Biochemist: The target is a head-tail joining protein from Alphaproteobacteria.

Target sequence: MGLLDGGLQAVFAGAFGPLFLDGTLHKVETTPDGEGGVIRTPTDTPIKGMVDRYSEAYRASAGIPETDARLIVLQHGVGAAPDTDSEITLRGARYRVMAVEQDPAQAAWTIRGRPV

Starting minibinder: LKAIRRMIRQLKAKLKFLRLKIKEAKKFIKKEKRKMKAGEVTEHTKAPKTGFSYVDRKKIFKFFKMMYGVTQKLLRRTRRRLARAKAAHN

A model of the two together, with the target as the first chain:
């Protein structure tokens, strides 16, 4: 663990981990099938996350639909990053990943999730 | 009641942690602004000690401010739980 690279990630996970809830990151790997199509292979990864609401002001200024939630997912211990082909299950609800932001200290992913 | 009070103490400690990280980010941001005005660095120049630029630190600051708000919401919710538990004890 480098002081500059992952130190804050681990410290943040240690300080806040107990407040984050168990969830699942649903990723799909695609590989060519040899005939111009793809084979889609689902992979589920355990995560720790929180569901939050965007403020009305931010939602209006950033054009975020009312359906979308802010998901905060701890990065520590999660080897595969979420992307817009990913889904996330938290608190019994499943969300399609619409956008992913990451702080430069890599403490967490902040995800705009749309219920599916 | 004992578990709820413990959670409140833990949430207060987490707010203190976040206040420190916010203060650290603000201090860095102020220092880098001075350097940019003097023409010594750009907003993308990474500091050798941290590896973070001015832009990076503003993003980290934004993240910790968001977490401060989230943690405050949790603390308010937990305080309401305590109040309800105290009332039910009667």

All structures and binding outcomes here are computed predictions, not measurements.

What does F63P do in the first trial?

Structural biologist: It comes out behind the starting design in the prediction. Binder F63, in helix 2, rests against target F12, D103, A107 and A108. The variant can't be placed reliably, but proline removes the aromatic ring and tends to disrupt helices, and either could explain the loss. The starting design remains our template.

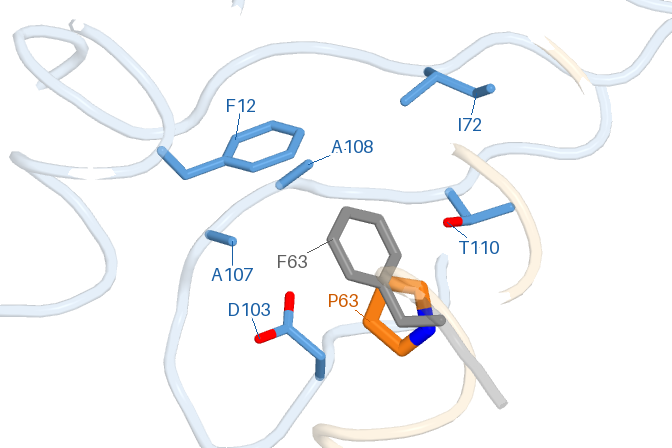
F63P overlaid on the earlier pose near target F12, D103, A107 and A108, with the old side chain gray, the new one orange and target residues blue. These views use one predicted model apiece and draw its polar contacts as dashes; the text follows the consensus of the predictions, so the two can differ.

Biochemist: What about I60L, in the same helix?

Structural biologist: Predicted affinity increases, and I60L enters the template. Both side chains touch target loop residues P104 and A105, while binder F64 loses its contact with target L8. The contacts don't explain the gain, though leucine's greater preference for helices may contribute.

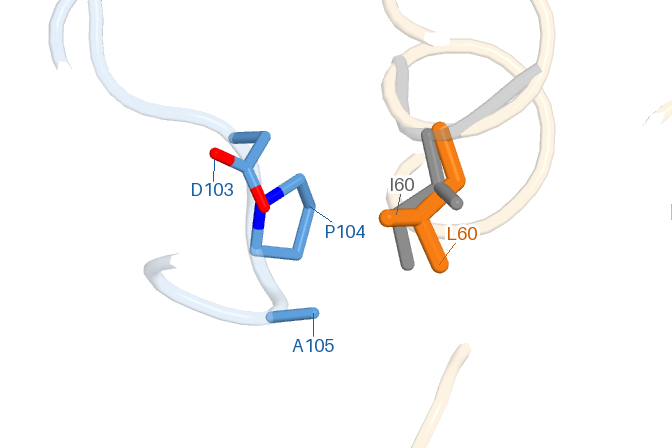
I60L beside target D103, P104 and A105.

Biochemist: And T50I/D56A together?

Structural biologist: The pair is far inferior by the score and is dropped. In the template, binder loop residue T50 touches target L4, and binder D56 in helix 2 touches target P104. The variant has no dependable pose, and this trial can't separate the two mutations.

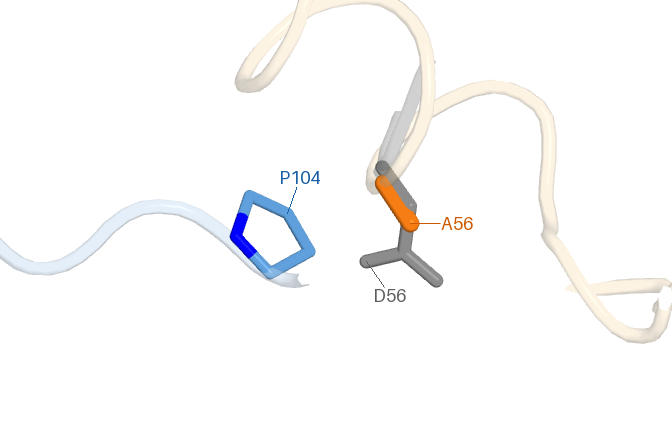
D56A overlaid on the earlier pose beside target P104.

Biochemist: How does D56Y/F63R fare?

Structural biologist: It falls far behind the template in the prediction, again with an uncertain placement. Arginine would bring a charge to where binder F63 meets a largely nonpolar patch, and tyrosine would add bulk near target P104. Either could be responsible.

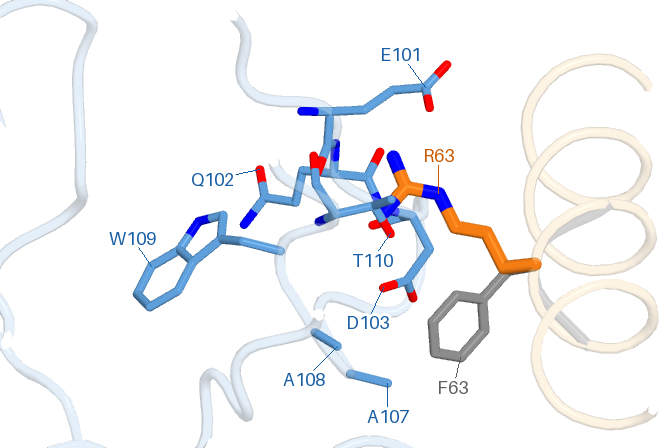
F63R overlaid on the earlier pose near target D103, A107 and A108.

Biochemist: What happens with K14N, in helix 1?

Structural biologist: Predicted affinity increases greatly, so K14N is carried forward. Lysine hydrogen-bonds to the backbone of target A15 and lies against target F16 and L19. Asparagine keeps that bond and the F16 contact, but rests on A15 in place of L19. Binder M7 and Q10 now reach target L19, and binder F17 shifts from target F16 to F12. A shorter, neutral side chain may let the helix settle better against this hydrophobic surface.

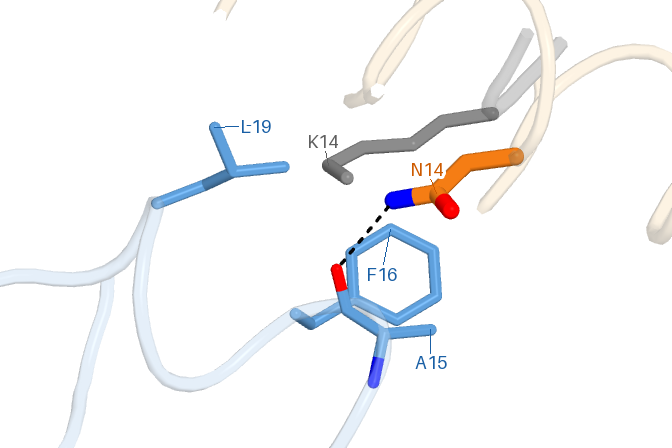
K14N with target A15, F16 and L19.

Biochemist: Does L11I/K59Y change anything?

Structural biologist: The score is about level, so the template stays. Binder position 11 touches target L19 either way. Binder K59 meets only target P104, whereas tyrosine also lies along Q102 and D103 and hydrogen-bonds to E101. Binder L74 picks up target L19 too, yet these additions bring no net benefit.

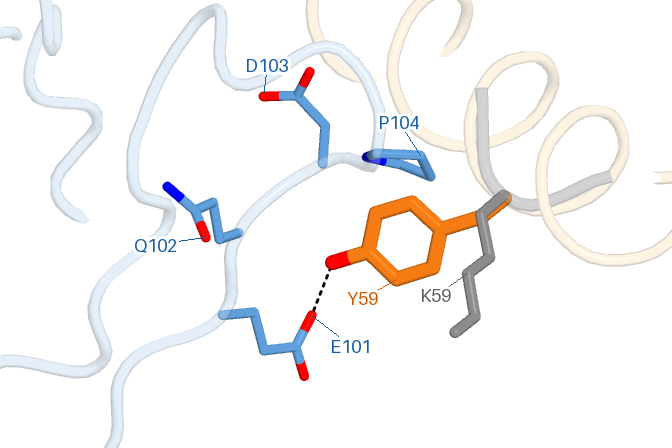
K59Y alongside target E101, Q102, D103 and P104.

Biochemist: What about D56L alone?

Structural biologist: Predicted affinity decreases sharply. Leucine keeps the contact with target P104 and adds target L4, but binder loop residue F52 loses both P104 and A105. Aspartate may help hold that binder loop in position, which would also fit the losses in the paired trials with alanine and tyrosine. D56 stays.

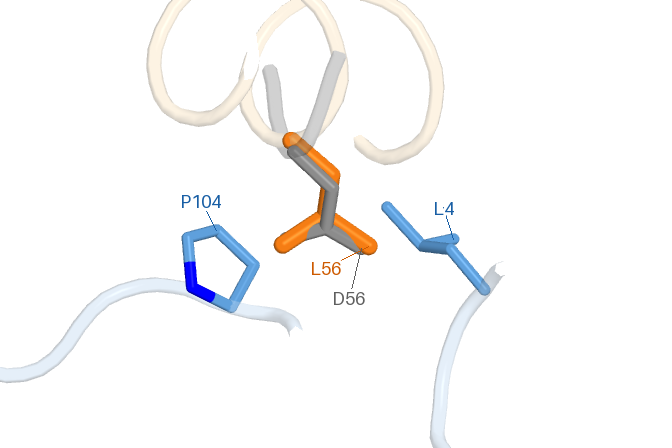
D56L with target L4 and P104.

Biochemist: Where does E24V/V70Y land?

Structural biologist: Behind the template in the prediction. Binder E24 in helix 1 touches target M1, while valine there finds no steady partner. In helix 2, binder V70 touches target D52 and I72; tyrosine trades I72 for M50, and binder L74 loses target M50. The ring may displace its neighbor, but neither mutation can be blamed individually.

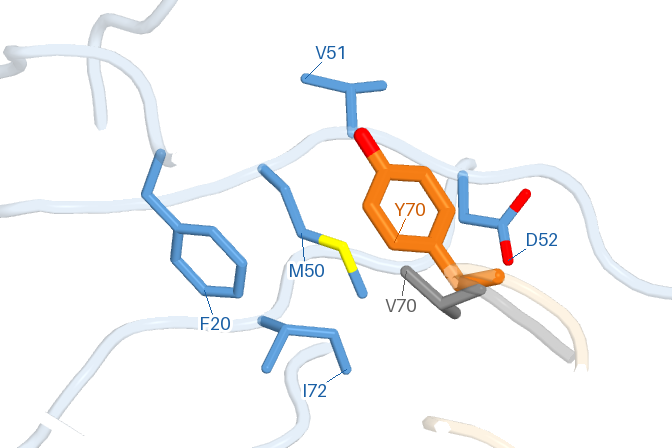
V70Y near target M50, D52 and I72.

Biochemist: And K21L/R57L?

Structural biologist: That pair is superior by the score, and both join the template. Binder K21 in helix 1 only grazes target M1 and L8, whereas leucine sits against target L3 and F12. Binder position 57 goes from no steady contact to brushing target L4. Binder L18, E24 and L60 also gain contacts with target F12, L4 and A105, respectively. Replacing charges with leucines plausibly suits this greasy surface, though the credit belongs to the pair.

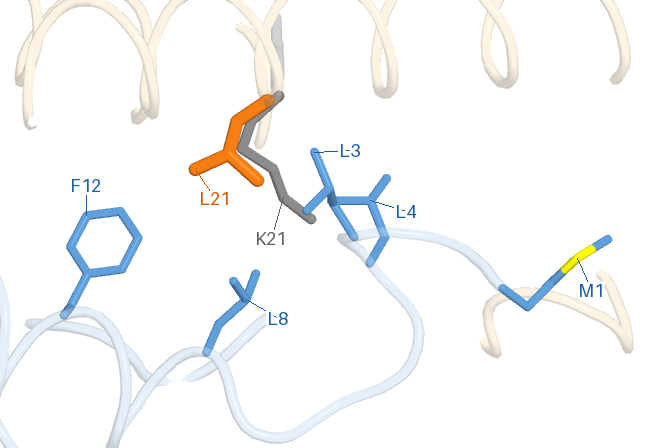
K21L among target M1, L3, L4, L8 and F12.

Biochemist: What comes of D56E/R77K?

Structural biologist: Predicted affinity is essentially unchanged, and neither is kept. Both mutations preserve charge. Binder E56 still touches target P104, and binder K77, like the arginine, sits near the positive target R91. The tolerance of glutamate suggests that an acidic group matters at position 56.

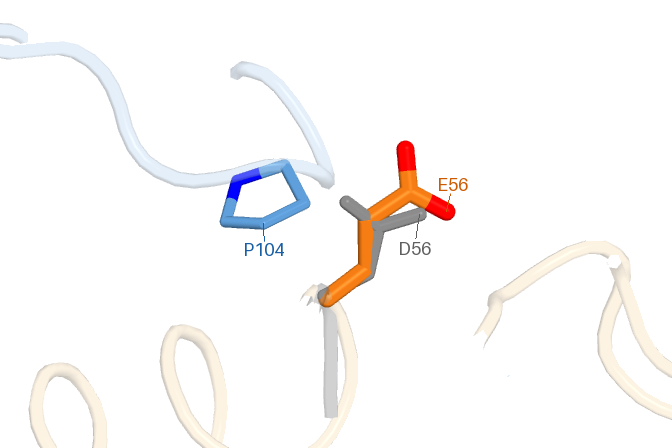
D56E next to target P104.

Biochemist: How about Q10R?

Structural biologist: It roughly ties with the template in the prediction. Binder Q10 in helix 1 lies against target L19. Arginine keeps that contact and adds target P18 without evident benefit, so glutamine remains.

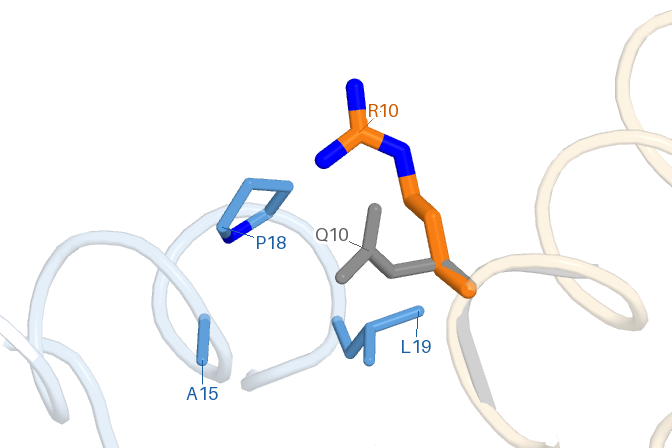
Q10R near target A15, P18 and L19.

Biochemist: What does V70R do?

Structural biologist: It is far inferior by the score. The binder's new arginine forms a salt bridge with target D52, hydrogen-bonds to the backbone of target V51 and touches M50, but gives up valine's contact with target I72. Helix 1 changes as well: binder Q10 and F17 gain contacts around target A15 and F16, while binder M7 loses target L19, and binder L18 and L21 lose target F12. A large side chain here may disturb how the whole binder sits, consistent with the trial containing tyrosine. Valine stays.

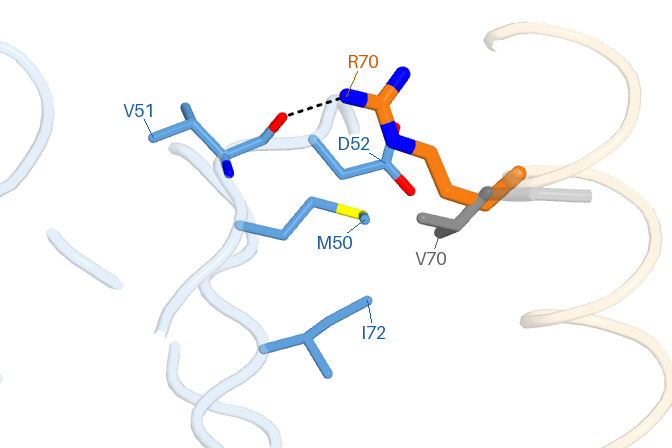
V70R with target M50, V51, D52 and I72.

Biochemist: And Q10E?

Structural biologist: The score hardly moves, and the template is unchanged. Glutamate touches target L19 just as glutamine does. Neutral, positive and negative side chains perform alike, so charge seems unimportant at binder position 10.

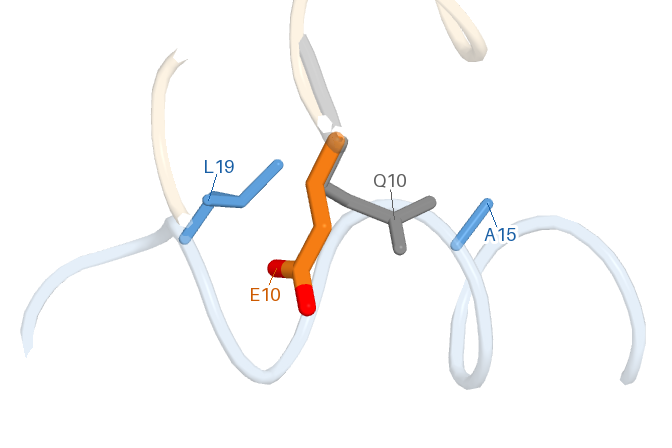
Q10E beside target A15 and L19.

Biochemist: How does K73R compare?

Structural biologist: It comes out about even in the prediction, so lysine stays. Either residue in helix 2 forms a salt bridge with target D52 while lying near the positive target R70. Arginine also touches target R53, another like charge, which may offset any benefit from the added contact.

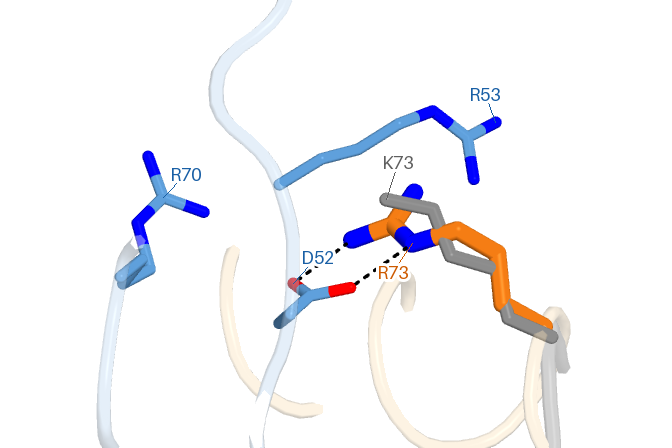
K73R near target D52, R53 and R70.

Biochemist: What is the effect of E24Q?

Structural biologist: Predicted affinity holds about steady, and the mutation isn't retained. Binder E24 touches target L4. Glutamine lies along target G2, L3 and L4 and hydrogen-bonds to the backbone of the latter two, while binder L20 gains target L3 and binder L21 gains target L8. Contacts at a possibly flexible chain end may be worth little.

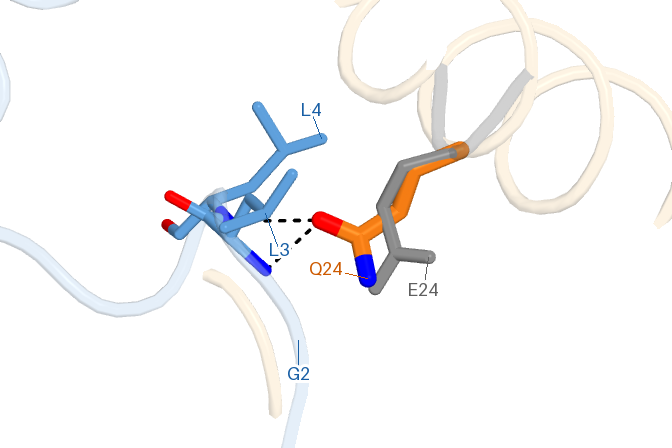
E24Q alongside target G2, L3 and L4.

Biochemist: And M7E, early in helix 1?

Structural biologist: It is comparable by the score, and methionine remains. Both side chains touch target L19, so this contact apparently doesn't require a hydrophobic residue at binder position 7.

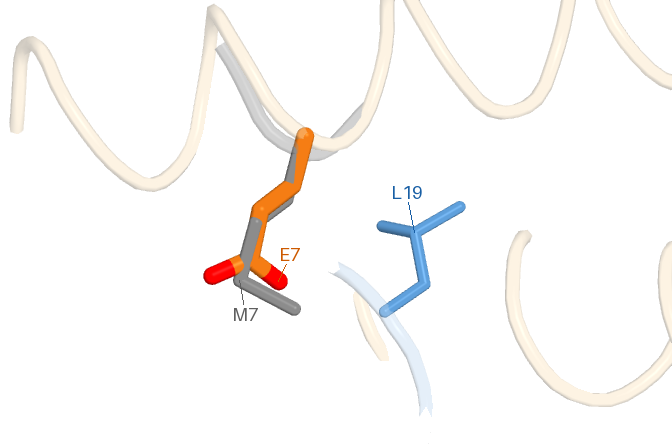
M7E next to target L19.

Biochemist: What happens with M67Q?

Structural biologist: Predicted affinity decreases, so the template keeps methionine. Binder M67 in helix 2 nestles among target F12, F16 and I72, while glutamine keeps the phenylalanines but loses I72. Binder F17 and L21 gain contacts, but binder M7, N14 and L18 stop resting against target L19, A15 and F12, respectively. A polar amide is probably a poor match for this hydrophobic cluster, despite its similar size.

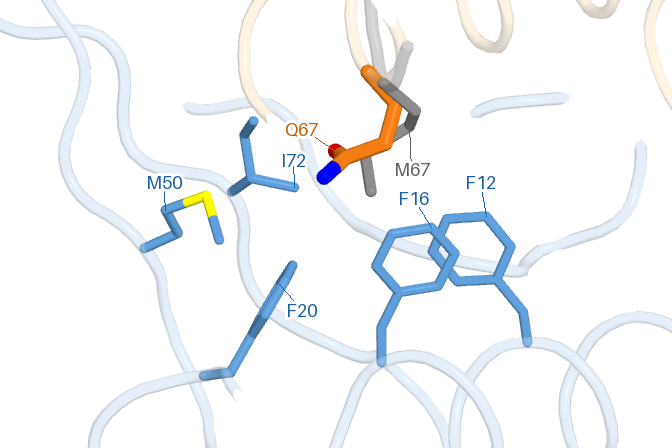
M67Q among target F12, F16, F20, M50 and I72.

Biochemist: What about R77K by itself?

Structural biologist: The prediction is much the same, and arginine stays. Either side chain in helix 2 leaves a positive charge near target R91, so any repulsion presumably persists.

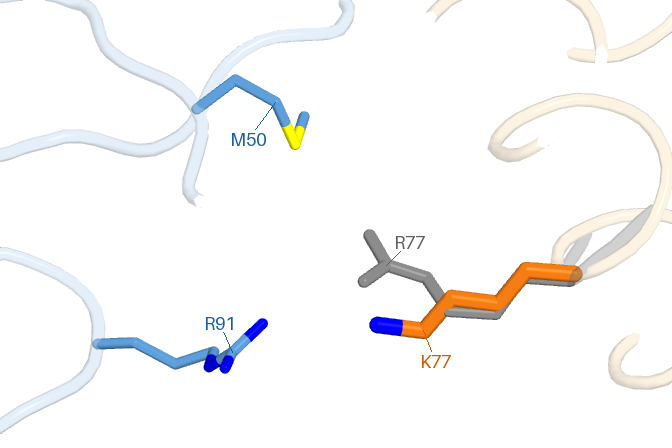
R77K near target M50 and R91.

Biochemist: Which design is best overall?

Structural biologist: The template carrying K14N/K21L/R57L/I60L, which comes out far ahead of the start in the prediction and has a confidently modelled interface.

Its sequence is: LKAIRRMIRQLKANLKFLRLLIKEAKKFIKKEKRKMKAGEVTEHTKAPKTGFSYVDLKKLFKFFKMMYGVTQKLLRRTRRRLARAKAAHN

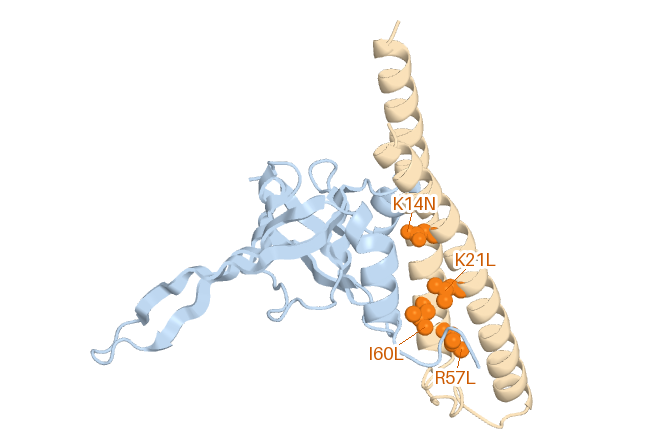
The final complex, with the target pale blue, the binder pale orange and side chains that differ from the start as orange spheres.

Biochemist: So what does this target want from a binder?

Structural biologist: The predictions favor two helices covering the hydrophobic surface around target F12 and F16. On binder helix 1, they favor a compact, neutral asparagine at 14, bonded to the backbone of target A15, with nonpolar residues at 11, 17 and 18. Leucines at binder 21 and 57 are favored as a pair.

On helix 2, the preferred design has leucine at 60 against target P104 and A105, phenylalanine at 63, methionine at 67 and a small hydrophobic residue at 70, the last two reaching target I72. Binder 56 does best when acidic, and either lysine or arginine at binder 73 pairs with target D52. Binder positions 7, 10 and 77 tolerate the substitutions tried.

The predictions argue against proline at binder 63, a polar amide at 67, bulk at 70 and losing the acid at 56. Extra hydrogen bonds or salt bridges don't guarantee higher predicted affinity, especially when hydrophobic contacts are lost in exchange.